The target was subunit F of a V-type ATP synthase from the Terrabacteria group. Its site centered on a largely hydrophobic strand, L69 to L73, flanked on one side by a helix carrying T57, T60 and K61 and the loop through L66, and on the other by a helix running from A83 to I95.

Target sequence: MDELVLFSNKSEAILFKAIGFLVHVVKDEEEITEILKELPKEVKVIAYDTFFTSFFTEYTKNQKQLYPLYLPLPFNTEDEGKAISEMKESIRKSIGIDLL

The binder was a nanobody, with starting sequence: EVQLVESGGGLVQAGGSLRLSCVASGITISNNQMAWYRQPPGNERDWVATILGAYKVYADSVKGRFTVSRDNAKNTLYLQMNSLEPEDTATYYCWDQYNGIWGQGTLVTVSS

In silico complex, binder last:
């Protein structure tokens, strides 16, 4: 159940629970850091609001491991529905996880 | 030997276009999460675009001007850069998140 995690600073991100994400609505990078320390081993995808791109760029730039995938997710764009559909298909093809 | 090699950088006038290539050898990049980053002179490396399959996402500063794509038959990642601005001047790097590999970079200079 906890294979897909989402970090965002926007409360509307809670809607992603309906498609299988464990959603963390966070205020700052410190909260992200604390949650990352305790992530379950079964987490395969960490999607993050592009608001946190600087943090995740630094966090991941030296990683040499398959999982989790760190995947930027834009919010408040005209193409959100298309982006979500393409993201779901790409995750399924890459790691075999179906989103609802 | 495993490596990513960027090419296609150069000097271009503002408003112009360039197409960058990132050729992978020793690994297959199809279905991998790949990204383009850039490092402006004297600054930190900034995210430009990410691709995973058909899923493509861009930094706000380049959205609508840059297009990331992949040709699996050629094992090559591309970045099409249009309407270039002097602020796009940087060394551009490709990154394979799955393998944790960076390319050596290709310099793009946009003159006004």
């Amino acid at each position: 159940m906890d294979e897909l995690v989402l970090f965002s600073n926007k409360s509307e991100a809670i809607l992603f629970k309906a498609i299988g994400f464990l959603v963390h609505v966070v205020k700052d990078e410190e909260e992200i850091t604390e949650i990352l320390k305790e992530l379950p081993k079964e987490v395969k995808v960490i999607a993050y609001d592009t608001f946190f791109t600087s943090f995740f760029t630094e966090y991941t730039k030296n990683q040499k491991q398959l999982y989790p995938l760190y995947l930027p997710l834009p919010f408040n764009t005209e193409d959100e529905g298309k982006a979500i559909s393409e993201m779901k298909e790409s995750i399924r093809k890459s790691i075999g996880i179906d989103l609802l | 030997e495993v490596q990513l090699v960027e090419s296609g950088g150069g000097l271009v006038q503002a408003g112009g276009s360039l197409r960058l290539s990132c050729v992978a050898s020793g690994i297959t990049i199809s279905n991998n999460q790949m990204a383009w980053y850039r490092q402006p002179p004297g600054n930190e490396r900034d995210w430009v675009a990410t691709i995973l399959g058909a899923y493509k996402v861009y930094a706000d500063s380049v959205k609508g001007r840059f297009t990331v794509s992949r040709d699996n038959a050629k094992n090559t990642l591309y970045l099409q850069m249009n309407s270039l601005e002097p602020e796009d001047t940087a060394t551009y790097y490709c990154w394979d998140q799955y393998n944790g590999i960076w390319g050596q970079g290709t310099l793009v200079t946009v003159s006004s």

Residues are numbered sequentially along each chain, not by an antibody scheme. All structures, and all verdicts on whether binding rose, fell or held steady, came from computation rather than measurement. Each design made swaps in the parent, the best nanobody up to that point, and was compared with it.

In the starting model, the nanobody's CDR2 lay between the target's strand and its S90 helix, while CDR3 reached toward target T60, L66 and L69. Framework residues Y37, W47 and W102 also met the target.

Design 1, A54→M + G100→D, came out behind the parent in the prediction. In CDR2, A54 had made a backbone hydrogen bond to target S90, whereas methionine held no lasting contact. In CDR3, G100 had only grazed target Q63 and K64, and aspartate likewise just brushed K61, N62 and K64. Binder W102 also lost its hydrogen bond and packing with target K61. Either swap could have been responsible.

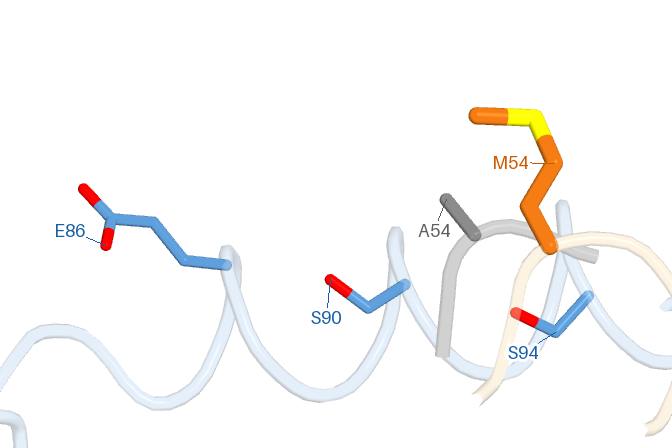
A54→M near target E86, S90 and S94, with the old side chain gray, the new one orange and target residues blue, as in all the close-ups. Dashes in these pictures mark polar contacts in a single prediction; the text follows the consensus of the predictions, so the two can differ.

Design 2, Y55→F + Y98→F, scored far below the parent. Y55 in CDR2 had packed against target L71, A83, E86 and M87, hydrogen-bonding to the P72 backbone through its hydroxyl and to S90 through its own backbone. Y98 in CDR3 had rested on target L66. The variant could not be placed reliably. Phenylalanine keeps the ring but drops the hydroxyl, so losing the bond to P72 was a plausible cause.

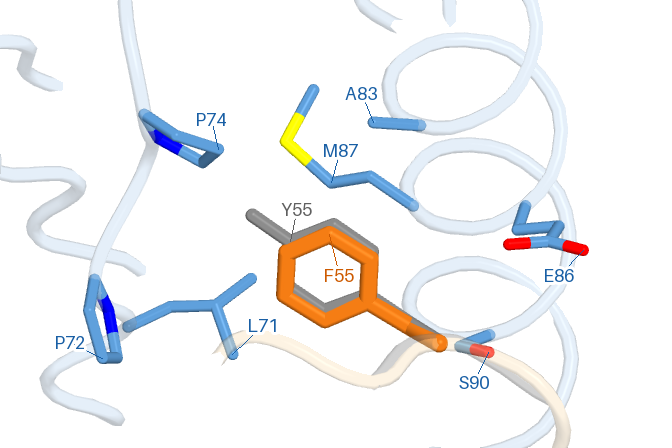
Y55→F laid onto the parent's pose, among target L71, P72, M87 and S90.

With T50→S + G100→K, design 3 fell far behind in the prediction, and its binding mode was uncertain. Binder T50 in CDR2 had packed on target P72, and serine lacks a methyl group that may have served that contact. Lysine at binder 100 might also have been repelled by target K61 and K64.

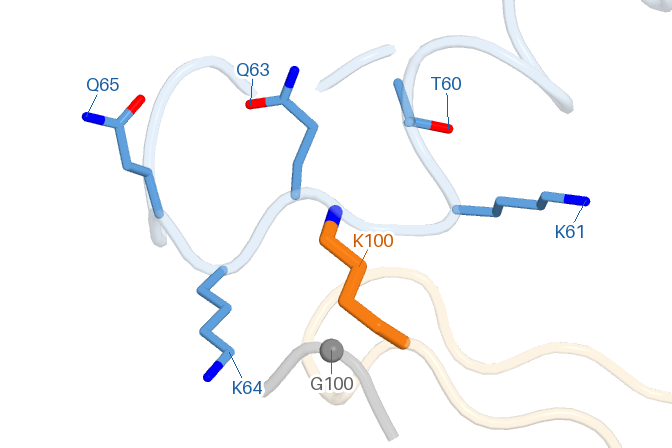
G100→K beside target K61, Q63 and K64.

Y55→D + W95→F put design 4 far below the parent, with no dependable model of the complex. Aspartate replaced the binder's Y55 ring with a short, charged group where the parent had faced target L71, M87 and the acidic E86, probably a poor match. Phenylalanine also shrank the CDR3 ring that had leaned on target T60.

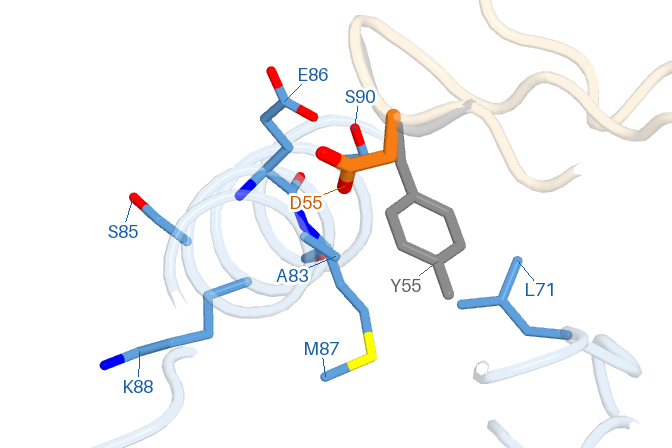
Y55→D superimposed on the parent's pose, near target L71, E86 and M87.

Design 5, Y55→G + Y98→R, scored about level with the parent. It docked differently, however. Binder G55 had none of the tyrosine's contacts and merely skimmed target L66, while R98 left L66 to pack on target K61 and hydrogen-bond to its backbone. The tie therefore did not show that Y55 was dispensable in the original arrangement. The starting nanobody remained the parent.

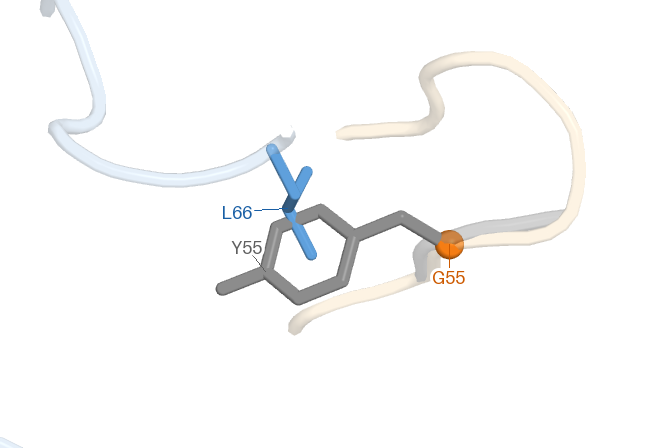
Y55→G with target L66, the parent laid onto the variant's pose.

In design 6, Y55→N + G100→F came out far behind in the prediction. No trustworthy pose emerged. Asparagine can form hydrogen bonds, but it probably lacked the reach and surface with which binder Y55 had spanned target P72 and M87. Phenylalanine meanwhile added bulk where glycine had hardly met the target.

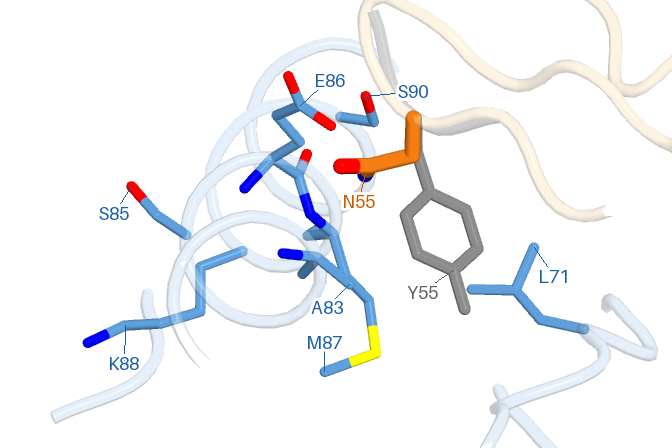
Y55→N set onto the parent's pose, with target L71, A83, E86 and M87.

Design 7 carried L52→I + G100→K and scored far below the parent. L52 in CDR2 had packed on target L71 and S90, with a backbone hydrogen bond to S90. Isoleucine branches closer to the backbone and may have disturbed that fit, but the model was too uncertain to tell. G100→K, shared with design 3, was also suspect.

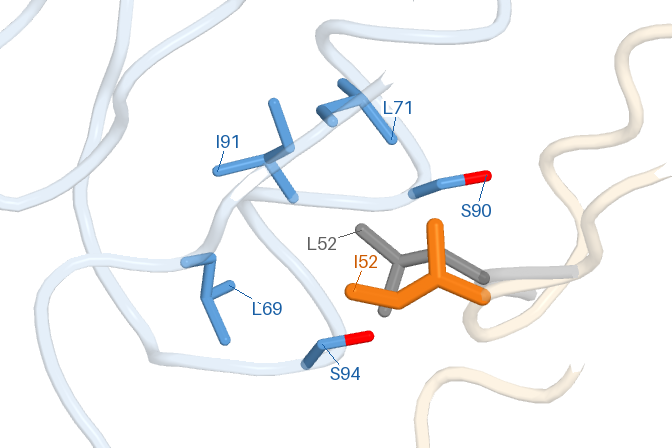
L52→I among target L69, L71, S90 and I91.

The prediction placed design 8, Y55→V + Y98→S, far behind. Both swaps traded a binder ring for a small side chain, and the docking became unreliable. Valine is hydrophobic but cannot supply the hydroxyl bond to target P72, and serine offers little surface to target L66.

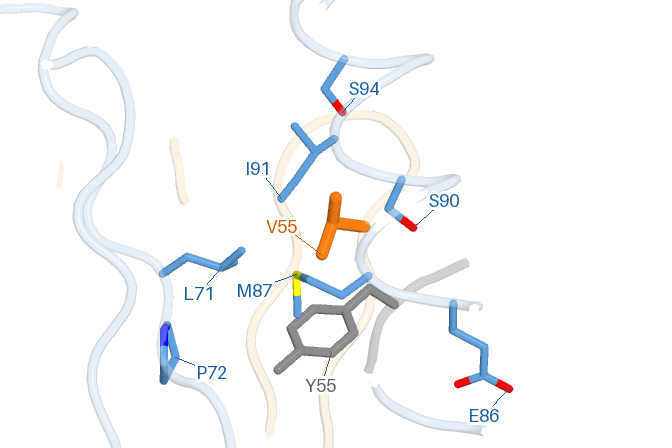
Y55→V near target L71, P72, M87 and S90.

Design 9, Q97→I + Y98→L, also scored far below the parent. These CDR3 neighbors had packed on target L69 and L66, respectively. Aliphatic side chains might seem suited to two leucines, yet no credible complex was found, and the old contacts did not explain why.

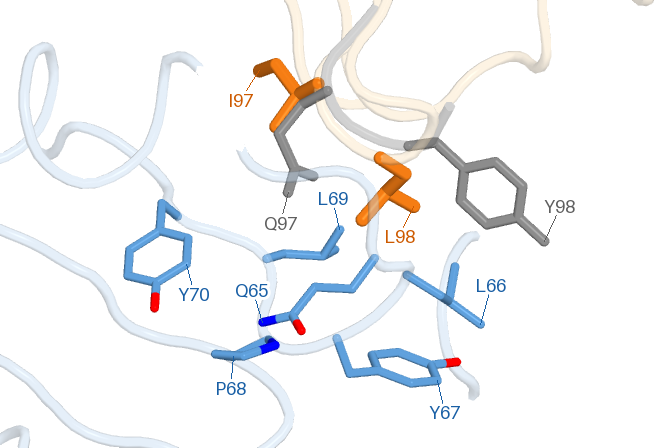
Q97→I + Y98→L overlaid on the parent's pose, beside target L66, P68, L69 and Y70.

Q33→K + Y55→I left design 10 far behind in the prediction, its position on the target unresolved. Q33 in CDR1 had hydrogen-bonded to the backbone of target Y70 and packed on L71. Lysine would bring a charge to that hydrophobic strand, while isoleucine removed both the ring and the hydroxyl of binder Y55. Either could have been costly.

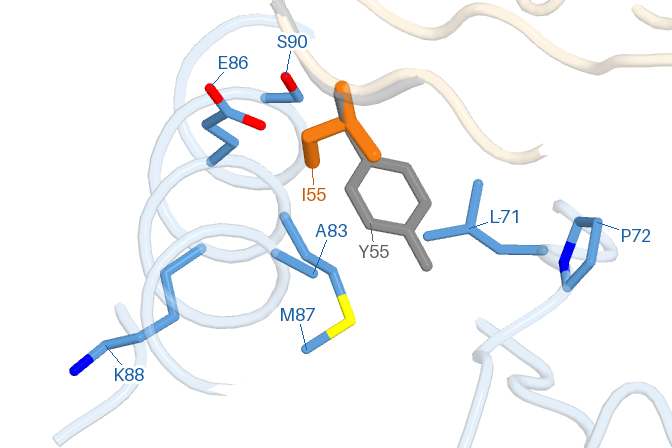
Y55→I placed on the parent's pose, with target L71, P72, E86 and M87.

Design 11, Y55→F + Q97→F, scored far below the parent and gave no convincing pose. Binder Q97, which had rested on target L69, became a bulkier ring. Y55→F had now fared badly with two different partners, strengthening the suspicion that its hydroxyl bond to target P72 mattered, though the swap was never tested alone.

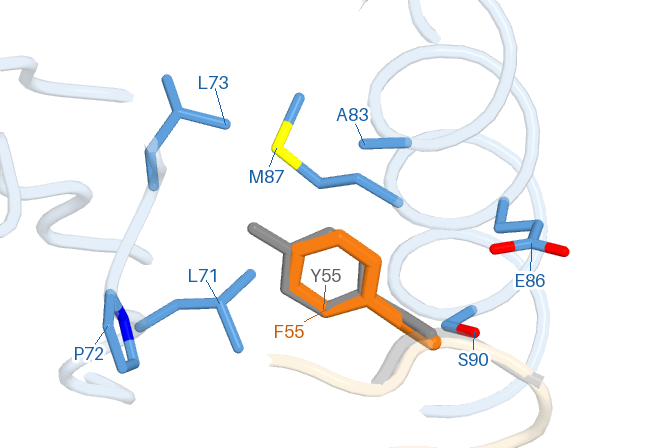
Y55→F mapped onto the parent's pose, near target L71, P72, L73 and M87.

Design 12, A54→D + Y98→W, came out ahead in the prediction. Binder D54 kept the backbone hydrogen bond to target S90 and added a salt bridge to K93. The larger ring of W98 held on to target L66 and extended to L69 and I95. Binder W95 gained packing on target K61, while W102 lost its contacts there. Charge pairing and broader hydrophobic cover could each have helped. Both swaps passed into the new parent.

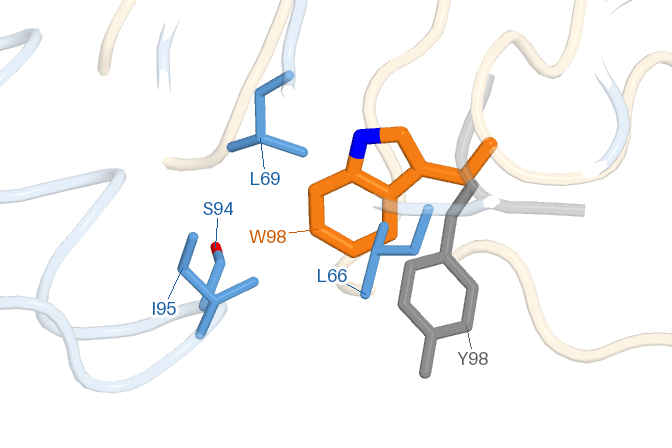
Y98→W with target L66, L69, S94 and I95.

Adding Q33→P + G53→I, design 13 scored above that parent. G53 in CDR2 had scarcely reached target S90, whereas isoleucine packed along the helix on S90, K93 and S94, apparently filling unused space. Binder P33 gave up glutamine's bond to target Y70 and its contact with L71, and settled on L69. Elsewhere, binder Q97 gained packing on target Y70, and W98 a hydrogen bond to the L66 backbone.

There were apparent costs too: binder Y37 lost a hydrogen bond to target T57, W95 slipped off target K61, and binder E44 sat near the like-charged target E58. The net gain could not be assigned to one swap, and both were carried forward.

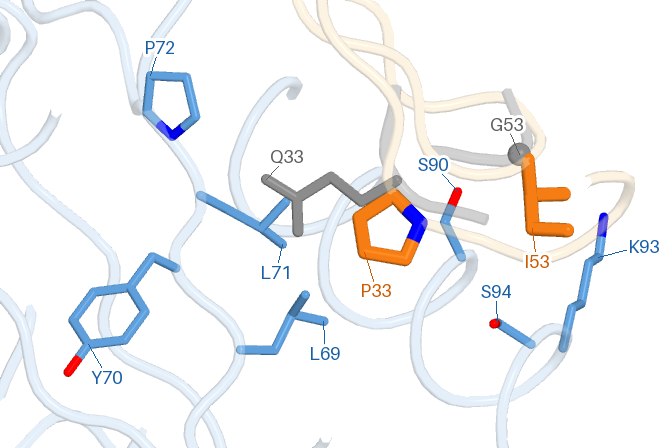
Q33→P + G53→I, with target L69, Y70, L71, S90, K93 and S94.

Design 14, D54→S + W95→F, fell far behind its parent in the prediction and could not be docked with any certainty. Serine removed the charge that had paired with target K93, but alanine had supported a pose without it. Suspicion therefore leaned toward shrinking the binder ring on target T60, a swap shared with design 4.

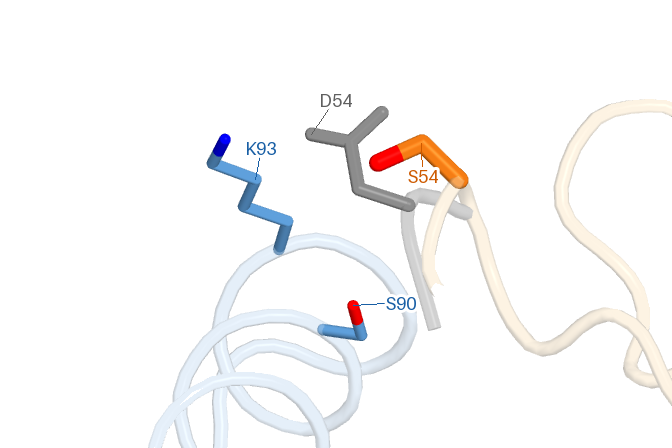
D54→S laid onto the parent's pose, next to target S90 and K93.

T50→K + L52→F sent design 15 far below the parent, again without a reliable structure. In this parent, binder L52 packed on target L71, S90, I91 and S94, and binder T50 on target P72. A long, charged lysine seemed ill suited to that proline contact, and its presence obscured whether phenylalanine could have fitted at 52.

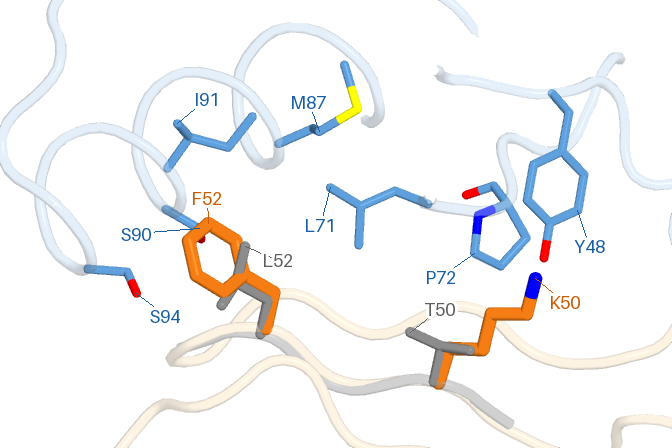
L52→F + T50→K superimposed on the parent's pose, near target L71, P72, M87 and I91.

Design 16, L52→W + W98→F, came out ahead of the parent in the prediction. Binder W52 preserved leucine's contacts, including the backbone bond to target S90, and reached further to L69 and I95. The smaller F98 gave up target I95 but packed on L66 and L69, replacing the bond to the L66 backbone with a backbone-to-backbone bond to Q65. The rings may have been complementary, with W52 taking over the surface that W98 vacated.

Binder Y37 also regained its bond to target T57, and binder K56 made a backbone bond to target E86, although D54 now lay near the like-charged target E89. Both swaps were kept.

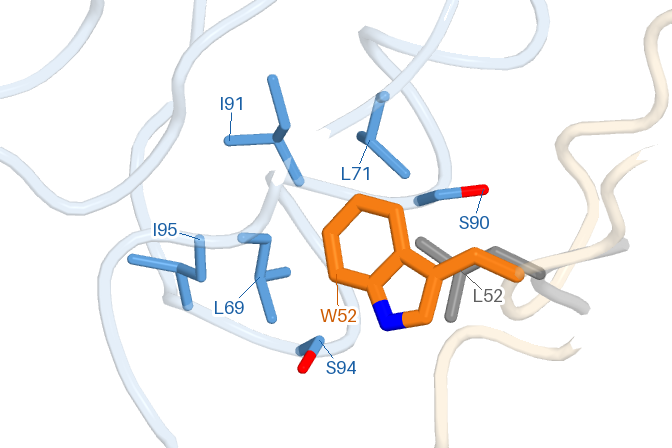
L52→W among target L69, L71, S90, I91, S94 and I95.

Design 16 was the best overall. It differed from the start by Q33→P + L52→W + G53→I + A54→D + Y98→F and scored far above it, with a confidently predicted interface.

Its sequence: EVQLVESGGGLVQAGGSLRLSCVASGITISNNPMAWYRQPPGNERDWVATIWIDYKVYADSVKGRFTVSRDNAKNTLYLQMNSLEPEDTATYYCWDQFNGIWGQGTLVTVSS

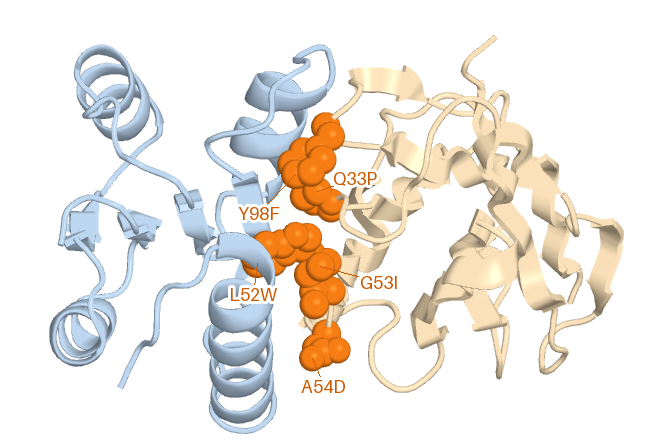
The final complex, with the target pale blue, the nanobody pale orange and side chains that differ from the start as orange spheres.

The predictions favored a binder that covered the hydrophobic surface between the target's L69–L71 strand and its I91 and I95, with CDR2 carrying much of the interface. That meant a large aromatic at binder 52, a hydrophobic side chain at 53 along the helix, an acid at 54 facing target K93, and tyrosine at 55 to pack on target M87 and hydrogen-bond to P72. The backbone bonds from CDR2 to target S90 persisted throughout the improvements.

Around this core, the favored design had proline at binder 33 on target L69, an aromatic at 98 on target L66, Q97 bonded to the target Y70 backbone, and W95 and W102 against target K61. Its framework contributed Y37 on target T57, W47 on target P72, and K63 paired with target D79.

The predictions argued against replacing binder Y55, which always went with a lost or changed pose. They also disfavored designs that shrank W95, altered binder T50 or put a charged or bulky side chain at G100. Because every swap was tested with a partner, these preferences remained inferences from pairs.